# Lecture Notes: Redesigning a Nanobody Against a Ferredoxin Domain

The target was a (2Fe-2S) ferredoxin domain-containing protein from Streptomycetaceae. Ferredoxins of this class carry an iron-sulfur cluster and shuttle electrons.

Target sequence: MARSSRASKATRTAKGAEAAGRDGAPRCTVTVCRGCCCGTPKIPGLDHAAQLTGLRASLAGVATVRPVGCLDACDHANVIVIQPSAQGRRAGGRPVWLGLVNDPQAAQDITDWVAAGGPGLAETPEILDLYTFAPSRRIRESLAREAGDT

The binder was a nanobody, a single antibody domain that reaches its target mainly through three loops, CDR1 to CDR3. Residues are numbered sequentially along each chain.

Starting binder sequence: QVQLQESGGGLVQAGGSLRLSCAASGRSINSYNMGWFRQAPGKEREFVAAILWKKGYTKYVDSVKGRFTISRDNSKNTVYLEMNSLKPEDTAVYYCGAAVRRSTGGLDDDFYDYWGQGTQVTVSS

Structure prediction before any mutation:
């Protein structure tokens, strides 16, 4: 029995939410909506699998990339949420919601911003203002459910 | 302070083209983010396109990509929306908006401080 496999499951179960011992999230989390409309052919002109693979590659060692289920924000699909690190949150950073992330150039701007510290620690690049929206309370609660249920 | 006036709407056959203009007066638009929104009967106003003041970055809703082009001419204090390959689904009143604030999303109509009165675009099948 591989020790790491057993330890990972036990660590998850016993300190499940606790990856907390290494968090409040020492790095930003890039949460990628996948479900309902996001990541599906309903959003044309984008290779959705390549988008996720590319974000993981460009953010390796920089941020946690986390796909989640539907965030109830299909009017803005595809949606990516940039969540602050623990340090960023202490500095007043809040999650930044990006919609219509359906072209390849946005990934580089996200990567550069997150590498500089992300919300609370670095200013949002001007170009990302074109993608930013204010989620309703229901949409924000969907993120909490997707993160909290896991 | 800034007043916006849209023009160029009208009736056009599907597959046709129109060019909308948004002429600004009272102030130069060179420091304003500019956007186009549209509202079909019974629907909420939705984002169509925006152009940032500083570097001129643009963004479009997916349903119009490749068909619509936003541009600005600061010397004429005017923003344009070139609309090609029009579809009946593009039928709406088109509004031009101007924003001085940078802090929240250009996709939301609450981001824009000033609005024109709108111009009707009707695309017949």

The structures were computed, and so was every verdict on binding, each a forecast from a modelled interface; nothing here was measured.

The site had two main parts. One was the target stretch from Glu123 to Ala134, a short helix flanked by loops. The other was a loop region around Leu100, Asp103 and Gln105. Acidic residues (Asp103, Glu123, Glu126, Asp129) sat among greasy ones (Leu100, Ile127, Leu130, Tyr131, Phe133). In the starting model, the binder's Lys59 paired with target Asp103, its Arg102 paired with target Asp129, and its Leu107 nestled among target Leu100, Leu130 and Tyr131.

## 1. S28T/V100P

Seemingly, the S28T/V100P mutant's predicted affinity for the target was lower than that of the incumbent, here the starting design. Ser28 (CDR1) and Val100 (CDR3) had made no steady contact with the target, and the mutant could not be placed with confidence. Proline restricts a backbone, so P100 may have disturbed CDR3, but the pair was not separated. Neither mutation was kept.

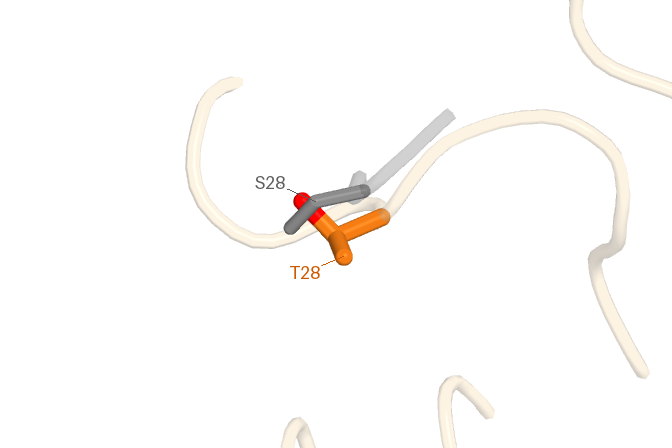
S28T in close-up, with the old side chain gray and the new one orange; no target residue (these are drawn in blue) is close enough to appear. These views use one predicted model apiece and draw its polar contacts as dashes; a bond that most other predictions lack is treated as absent in the text.

## 2. Y112F

If the binder was edited by Y112F, it was predicted to bind the target more strongly. Residue 112, late in CDR3, touched nothing on the target before or after, so its own contacts do not explain the gain. The pose shifted: binder Asn33 gained a hydrogen bond to target Asp129, while binder Phe47 lost its packing on target Leu100. The mutant became the incumbent, carrying Phe112 forward.

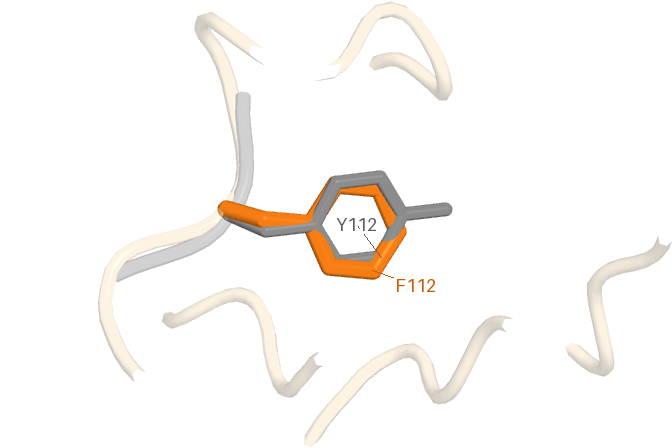
Y112F in close-up, the old binder laid onto the new pose, with no target residue close enough to be drawn.

## 3. R101K

Should R101K have been adopted, the target was expected to be held more weakly. Arg101 (CDR3) had formed salt bridges with target Glu123 and Asp129, plus hydrogen bonds to the backbone of Thr124 and Pro125. Lys101 made no steady contact. Since both side chains are positively charged, charge alone was evidently not enough; arginine's larger, flatter head group may have suited this corner better. Arg101 stayed.

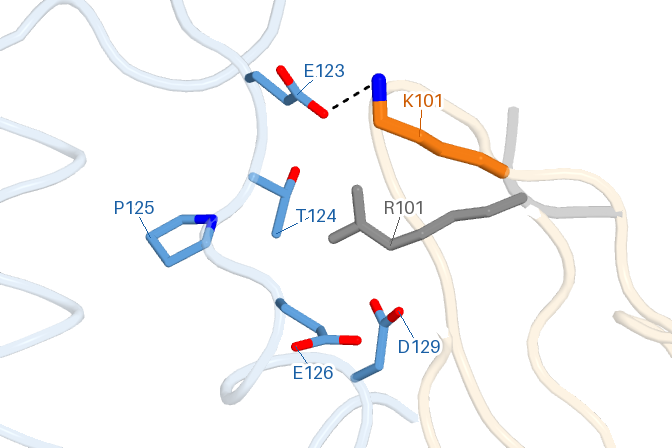
R101K in close-up, with target residues Glu123, Thr124, Pro125, Glu126 and Asp129.

## 4. F111I

Consequence of F111I: much weakened binding, by prediction. Phe111 (CDR3) had rested against target Thr132 and Ala134, and with Ile111 the model offered no trustworthy placement. Isoleucine is smaller and not aromatic, so it probably filled this space less well. The incumbent kept Phe111.

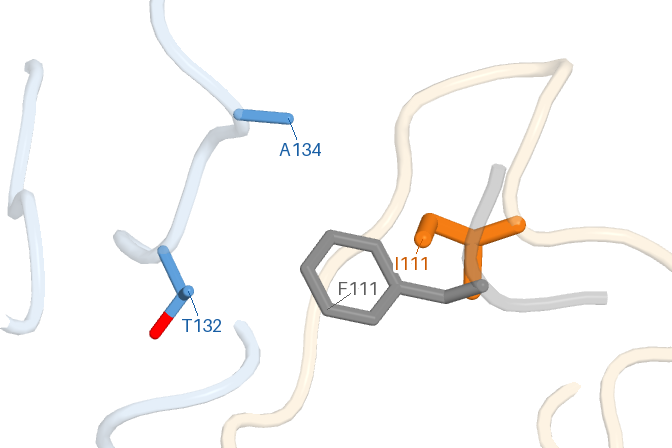
F111I in close-up, with target residues Thr132 and Ala134.

## 5. S28T/T104P

The S28T/T104P mutant's predicted grip on the target was far tighter than before. Residue 28 still made no steady contact. At 104 (CDR3), threonine had touched target Val96 and hydrogen-bonded to Thr124; proline lay against Thr132 instead. The pose moved too. Binder Tyr32 gained a hydrogen bond to target Asp129, Phe47 regained Leu100, and Lys59 regained its bond to the Leu100 backbone, while Asn33 lost its bond to Asp129. A stiffer CDR3 may have helped, though the two mutations were not tested apart. Both were carried forward in the new incumbent.

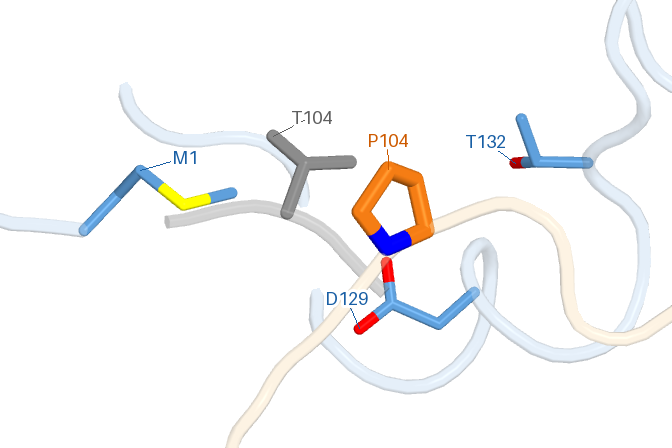
T104P in close-up, the old binder laid onto the new pose, with target residues Met1, Asp129 and Thr132.

## 6. Y32H/T58V/K59E/S103L

Y32H/T58V/K59E/S103L appeared strongly detrimental to predicted binding. In the incumbent, Tyr32 held target Asp129, the backbone of Thr58 bonded to Gln105, and Lys59 paired with Asp103 while lying along Leu100, Leu130 and Tyr131. Ser103 only grazed Asp129. The mutant had no reliable pose. K59E put a negative charge where a positive one had faced Asp103, a likely contributor, but four mutations came together. None was kept.

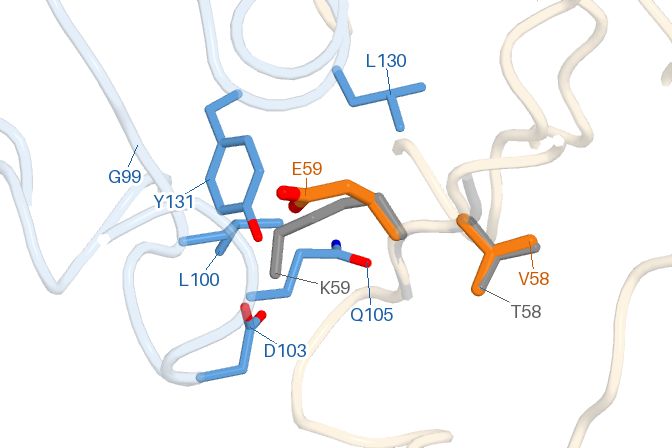
K59E and T58V in close-up, the variant laid onto the earlier design's pose, with target residues Gly99, Leu100, Asp103, Gln105, Leu130 and Tyr131.

## 7. S103P

Seemingly, the S103P mutant's predicted affinity was far lower than the incumbent's. Ser103 (CDR3) had made only slight contact with target Asp129, and Pro103 made equally slight contact with Glu123 and Thr124. The larger change lay elsewhere: the pose shifted, and the binder lost Tyr32's hydrogen bond to Asp129, Phe47's packing on Leu100 and Lys59's salt bridge with Asp103. Proline's rigidity may have pushed the loop, and the domain with it, out of place. Ser103 stayed.

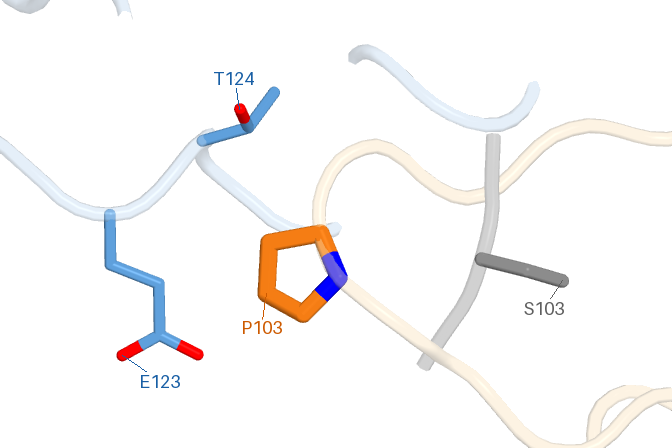
S103P in close-up, the old binder laid onto the new pose, with target residues Glu123 and Thr124.

## 8. L52S/L107H

If the incumbent was edited by L52S/L107H, it was predicted to bind the target far less strongly. Ser52 (CDR2) still touched target Glu126 and Leu130 and even gained a hydrogen bond to Glu126. His107 (CDR3) bonded to the backbone of Leu130 and Tyr131, but lost Leu107's packing on His76 and Leu130 and its backbone pairing with Thr132. Both changes put polar side chains where greasy ones had been, which probably suited this surface less. Neither was kept.

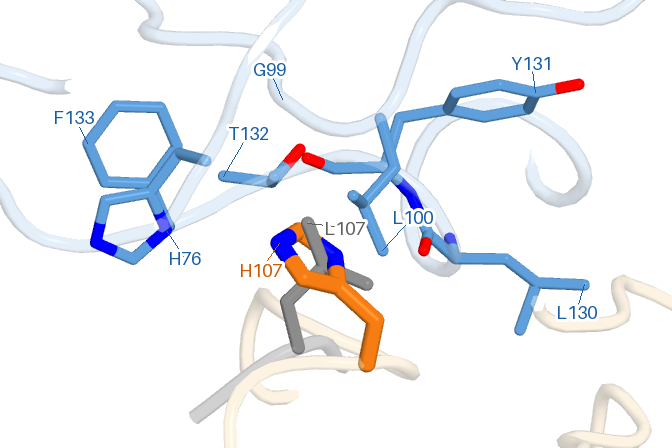
L107H in close-up, with target residues His76, Gly99, Leu100, Leu130, Tyr131, Thr132 and Phe133.

## 9. K59W/G105L

Should K59W/G105L have been adopted, the target was expected to be held far more weakly. Lys59 (CDR2) had joined a salt bridge to Asp103 with packing on Leu100, Leu130 and Tyr131; Gly105 (CDR3) had only brushed Asp129, Thr132 and Phe133. No dependable pose emerged. Tryptophan is greasy but uncharged, so it could not replace the salt bridge, though G105L may share the blame. Both mutations were dropped.

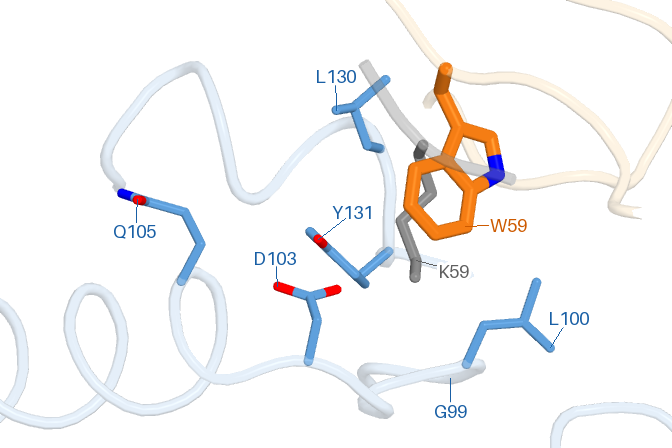
K59W in close-up, with target residues Gly99, Leu100, Asp103, Gln105, Leu130 and Tyr131.

## 10. Y57F/P104E/G106L/L107P

Consequence of Y57F/P104E/G106L/L107P: far weaker binding, by prediction. Tyr57 had packed on target Ile127 and Pro104 on Thr132. Gly106 had paired backbone to backbone with Asp129 and Thr132, and Leu107 had filled its greasy pocket. The mutant's placement was not credible. Leucine's bulk at 106 may have kept the backbones apart, but the four effects cannot be separated. The incumbent was unchanged.

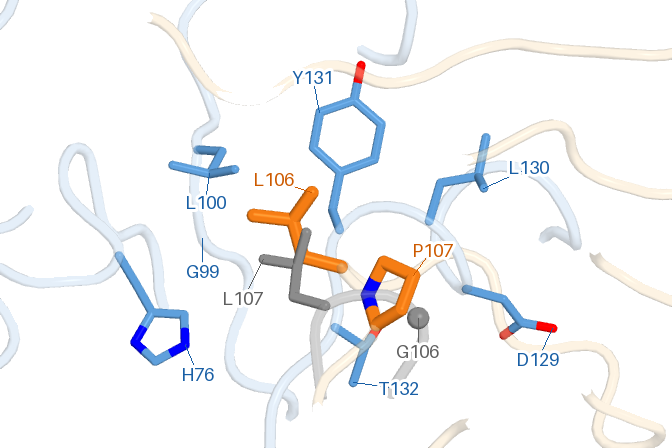
L107P and G106L in close-up, the variant laid onto the earlier design's pose, with target residues His76, Gly99, Leu100, Asp129, Leu130, Tyr131 and Thr132.

## 11. R102P/P104D/G106R/D108R

The R102P/P104D/G106R/D108R mutant's predicted grip was far looser than before. Arg102 had formed salt bridges with target Glu123 and Asp129, and Asp108 had bonded to the backbone of Ala134 beside Phe133. Pro104 and Gly106 had both met Thr132. All four CDR3 positions changed, and the pose became unreliable. Losing Arg102's positive charge opposite two acids was a plausible cause, though not an isolated one. Nothing was carried forward.

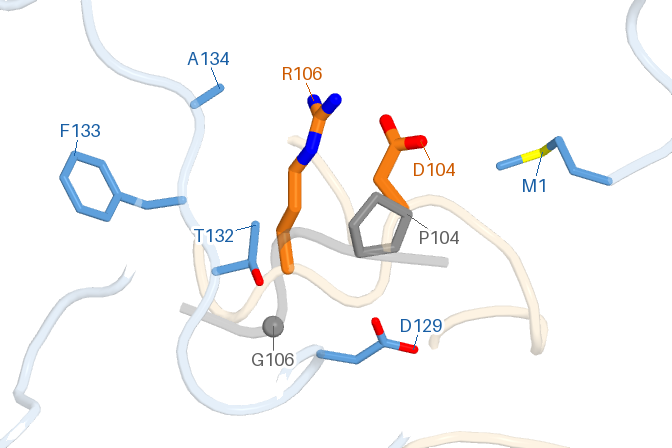
G106R and P104D in close-up, the variant laid onto the earlier design's pose, with target residues Met1, Asp129, Thr132, Phe133 and Ala134.

## 12. Y32I/A50I

Y32I/A50I appeared highly detrimental to predicted binding. Tyr32 (CDR1) had packed on and hydrogen-bonded to target Asp129; Ala50 (CDR2) had lightly met Leu130. The mutant could not be positioned with confidence. Isoleucine has no polar group to offer Asp129, which may have mattered, but A50I was never tested alone. Tyr32 and Ala50 stayed.

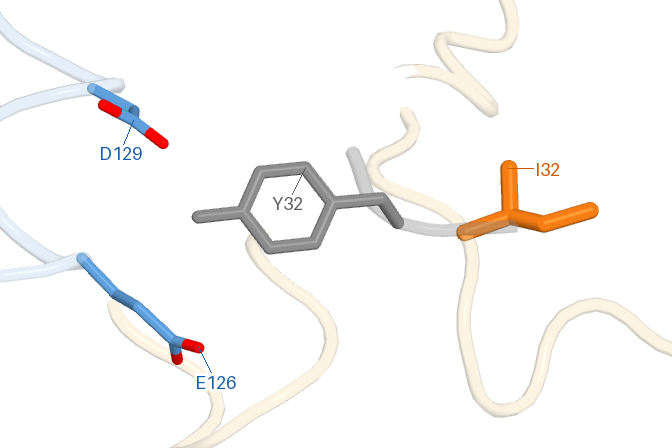
Y32I in close-up, the variant laid onto the earlier design's pose, with target residues Glu126 and Asp129.

## 13. I29S/W53L/A99N/S103P

Seemingly, the I29S/W53L/A99N/S103P mutant's predicted affinity was higher than the incumbent's. Residues 29, 53 and 99 made no steady contact before or after, and residue 103 still only skimmed target Asp129. Leu107 gained packing on Thr132 and gave up His76, while Pro104 eased off Thr132. These small changes do not explain the gain. S103P had done badly alone, so its effect evidently depended on its companions. All four mutations entered the new incumbent.

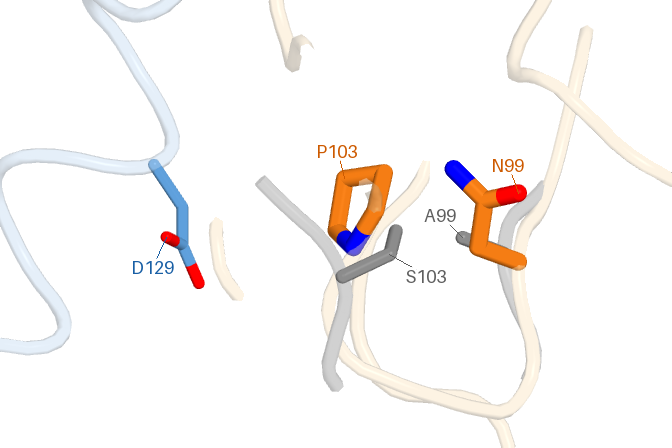
S103P and A99N in close-up, with target residue Asp129.

## 14. A50S/Y57W/G106D/L107M

If the incumbent was edited by A50S/Y57W/G106D/L107M, it was predicted to bind far less strongly. Ala50 had grazed target Leu130, Tyr57 had covered Ile127, Gly106 had bonded to Thr132 through its backbone, and Leu107 had packed from Gly99 to Thr132. No convincing pose remained. Any side chain at 106 adds bulk beside Thr132, a possible cause among four. All were rejected.

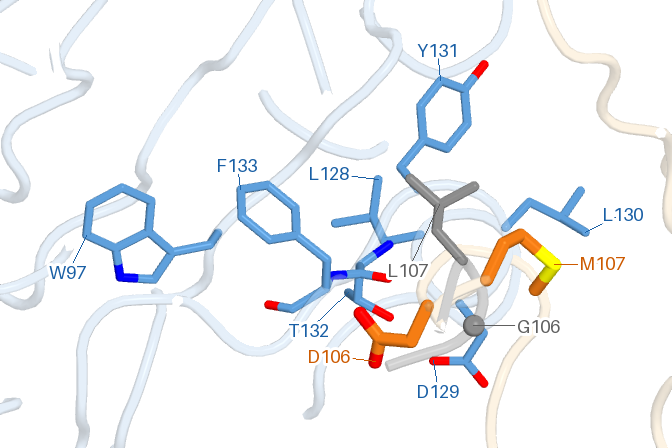
L107M and G106D in close-up, the variant laid onto the earlier design's pose, with target residues Trp97, Leu128, Asp129, Leu130, Tyr131, Thr132 and Phe133.

## 15. L52S/G105Y

Should L52S/G105Y have been adopted, the target was expected to be held far more weakly. Ser52 gained a hydrogen bond to Glu126, and Tyr105 packed on Thr132, Phe133 and Ala134. Yet Tyr32 lost its contacts with Asp129, and Lys55 lost its salt bridge with Glu126. Losing that charge pairing may have outweighed the new contacts. Leu52 and Gly105 stayed.

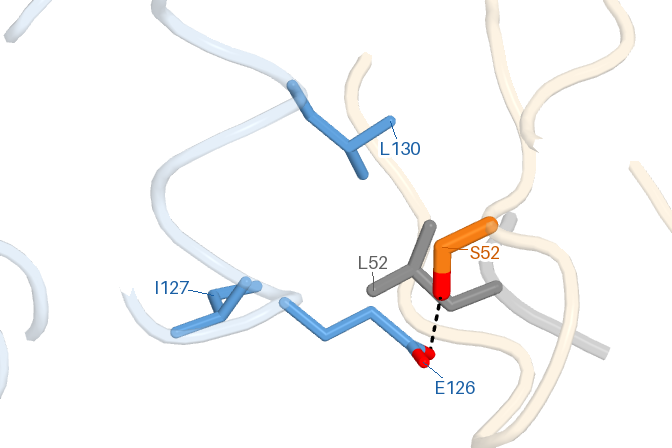
L52S in close-up, with target residues Glu126, Ile127 and Leu130.

## 16. K54R/K55G/Y57S/P104T

Consequence of K54R/K55G/Y57S/P104T: far weaker binding, by prediction. Lys54 had made no steady contact, but Lys55 had paired with target Glu126 and Tyr57 had packed on Ile127; Pro104 had barely met Thr132. The pose was lost. K55G removed a positive charge facing an acid, a likely but unisolated factor. The incumbent stood.

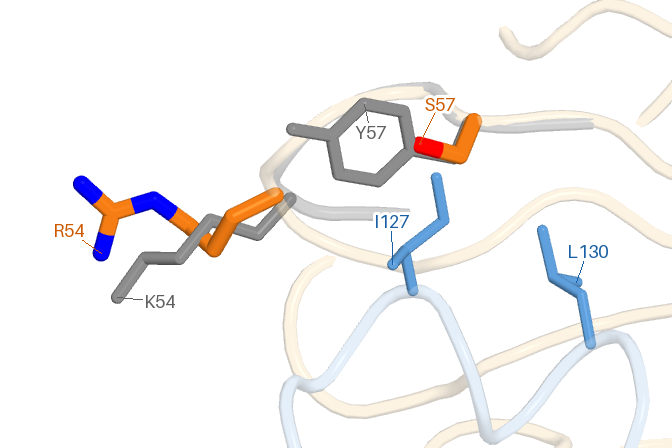
K54R and Y57S in close-up, the variant laid onto the earlier design's pose, with target residues Ile127 and Leu130.

## The overall best

The best design was the mutant from section 13, carrying S28T, I29S, W53L, A99N, S103P, T104P and Y112F. It was predicted to bind far more strongly than the start.

Final binder sequence: QVQLQESGGGLVQAGGSLRLSCAASGRTSNSYNMGWFRQAPGKEREFVAAILLKKGYTKYVDSVKGRFTISRDNSKNTVYLEMNSLKPEDTAVYYCGANVRRPPGGLDDDFFDYWGQGTQVTVSS

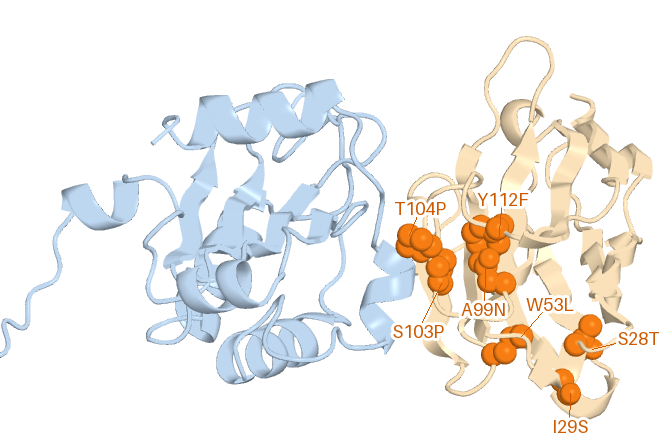
The whole final complex, with the target pale blue, the binder pale orange, and the side chains that differ from the start shown as orange spheres.

## What this target wants from a binder

The predictions favored positive charge opposite the target's acids: Lys59 for Asp103, Lys55 for Glu126, and Arg102 for Glu123 and Asp129. Every mutant that replaced one of these did far worse, though always alongside other mutations. R101K, tested alone, warned that lysine may not stand in for arginine.

They also favored greasy side chains against the greasy patches: Leu107 by Leu100, Leu130 and Tyr131, and Leu52 by Leu130. Phe111 has the clearest support, because F111I failed alone. Tyr32 by Asp129 and Tyr57 on Ile127 were worth keeping, since no mutant that changed them did well, but neither was tested singly. Gly106, which bonds through its backbone, was best left without a side chain, with the same caution.

Residues away from the interface still mattered: Y112F helped alone without touching the target. Proline in CDR3 depended on context, since S103P failed alone yet belonged to the best design. The predictions therefore favored keeping the charged and greasy anchors, avoiding bulk at 106, and retesting loop mutations whenever their surroundings change.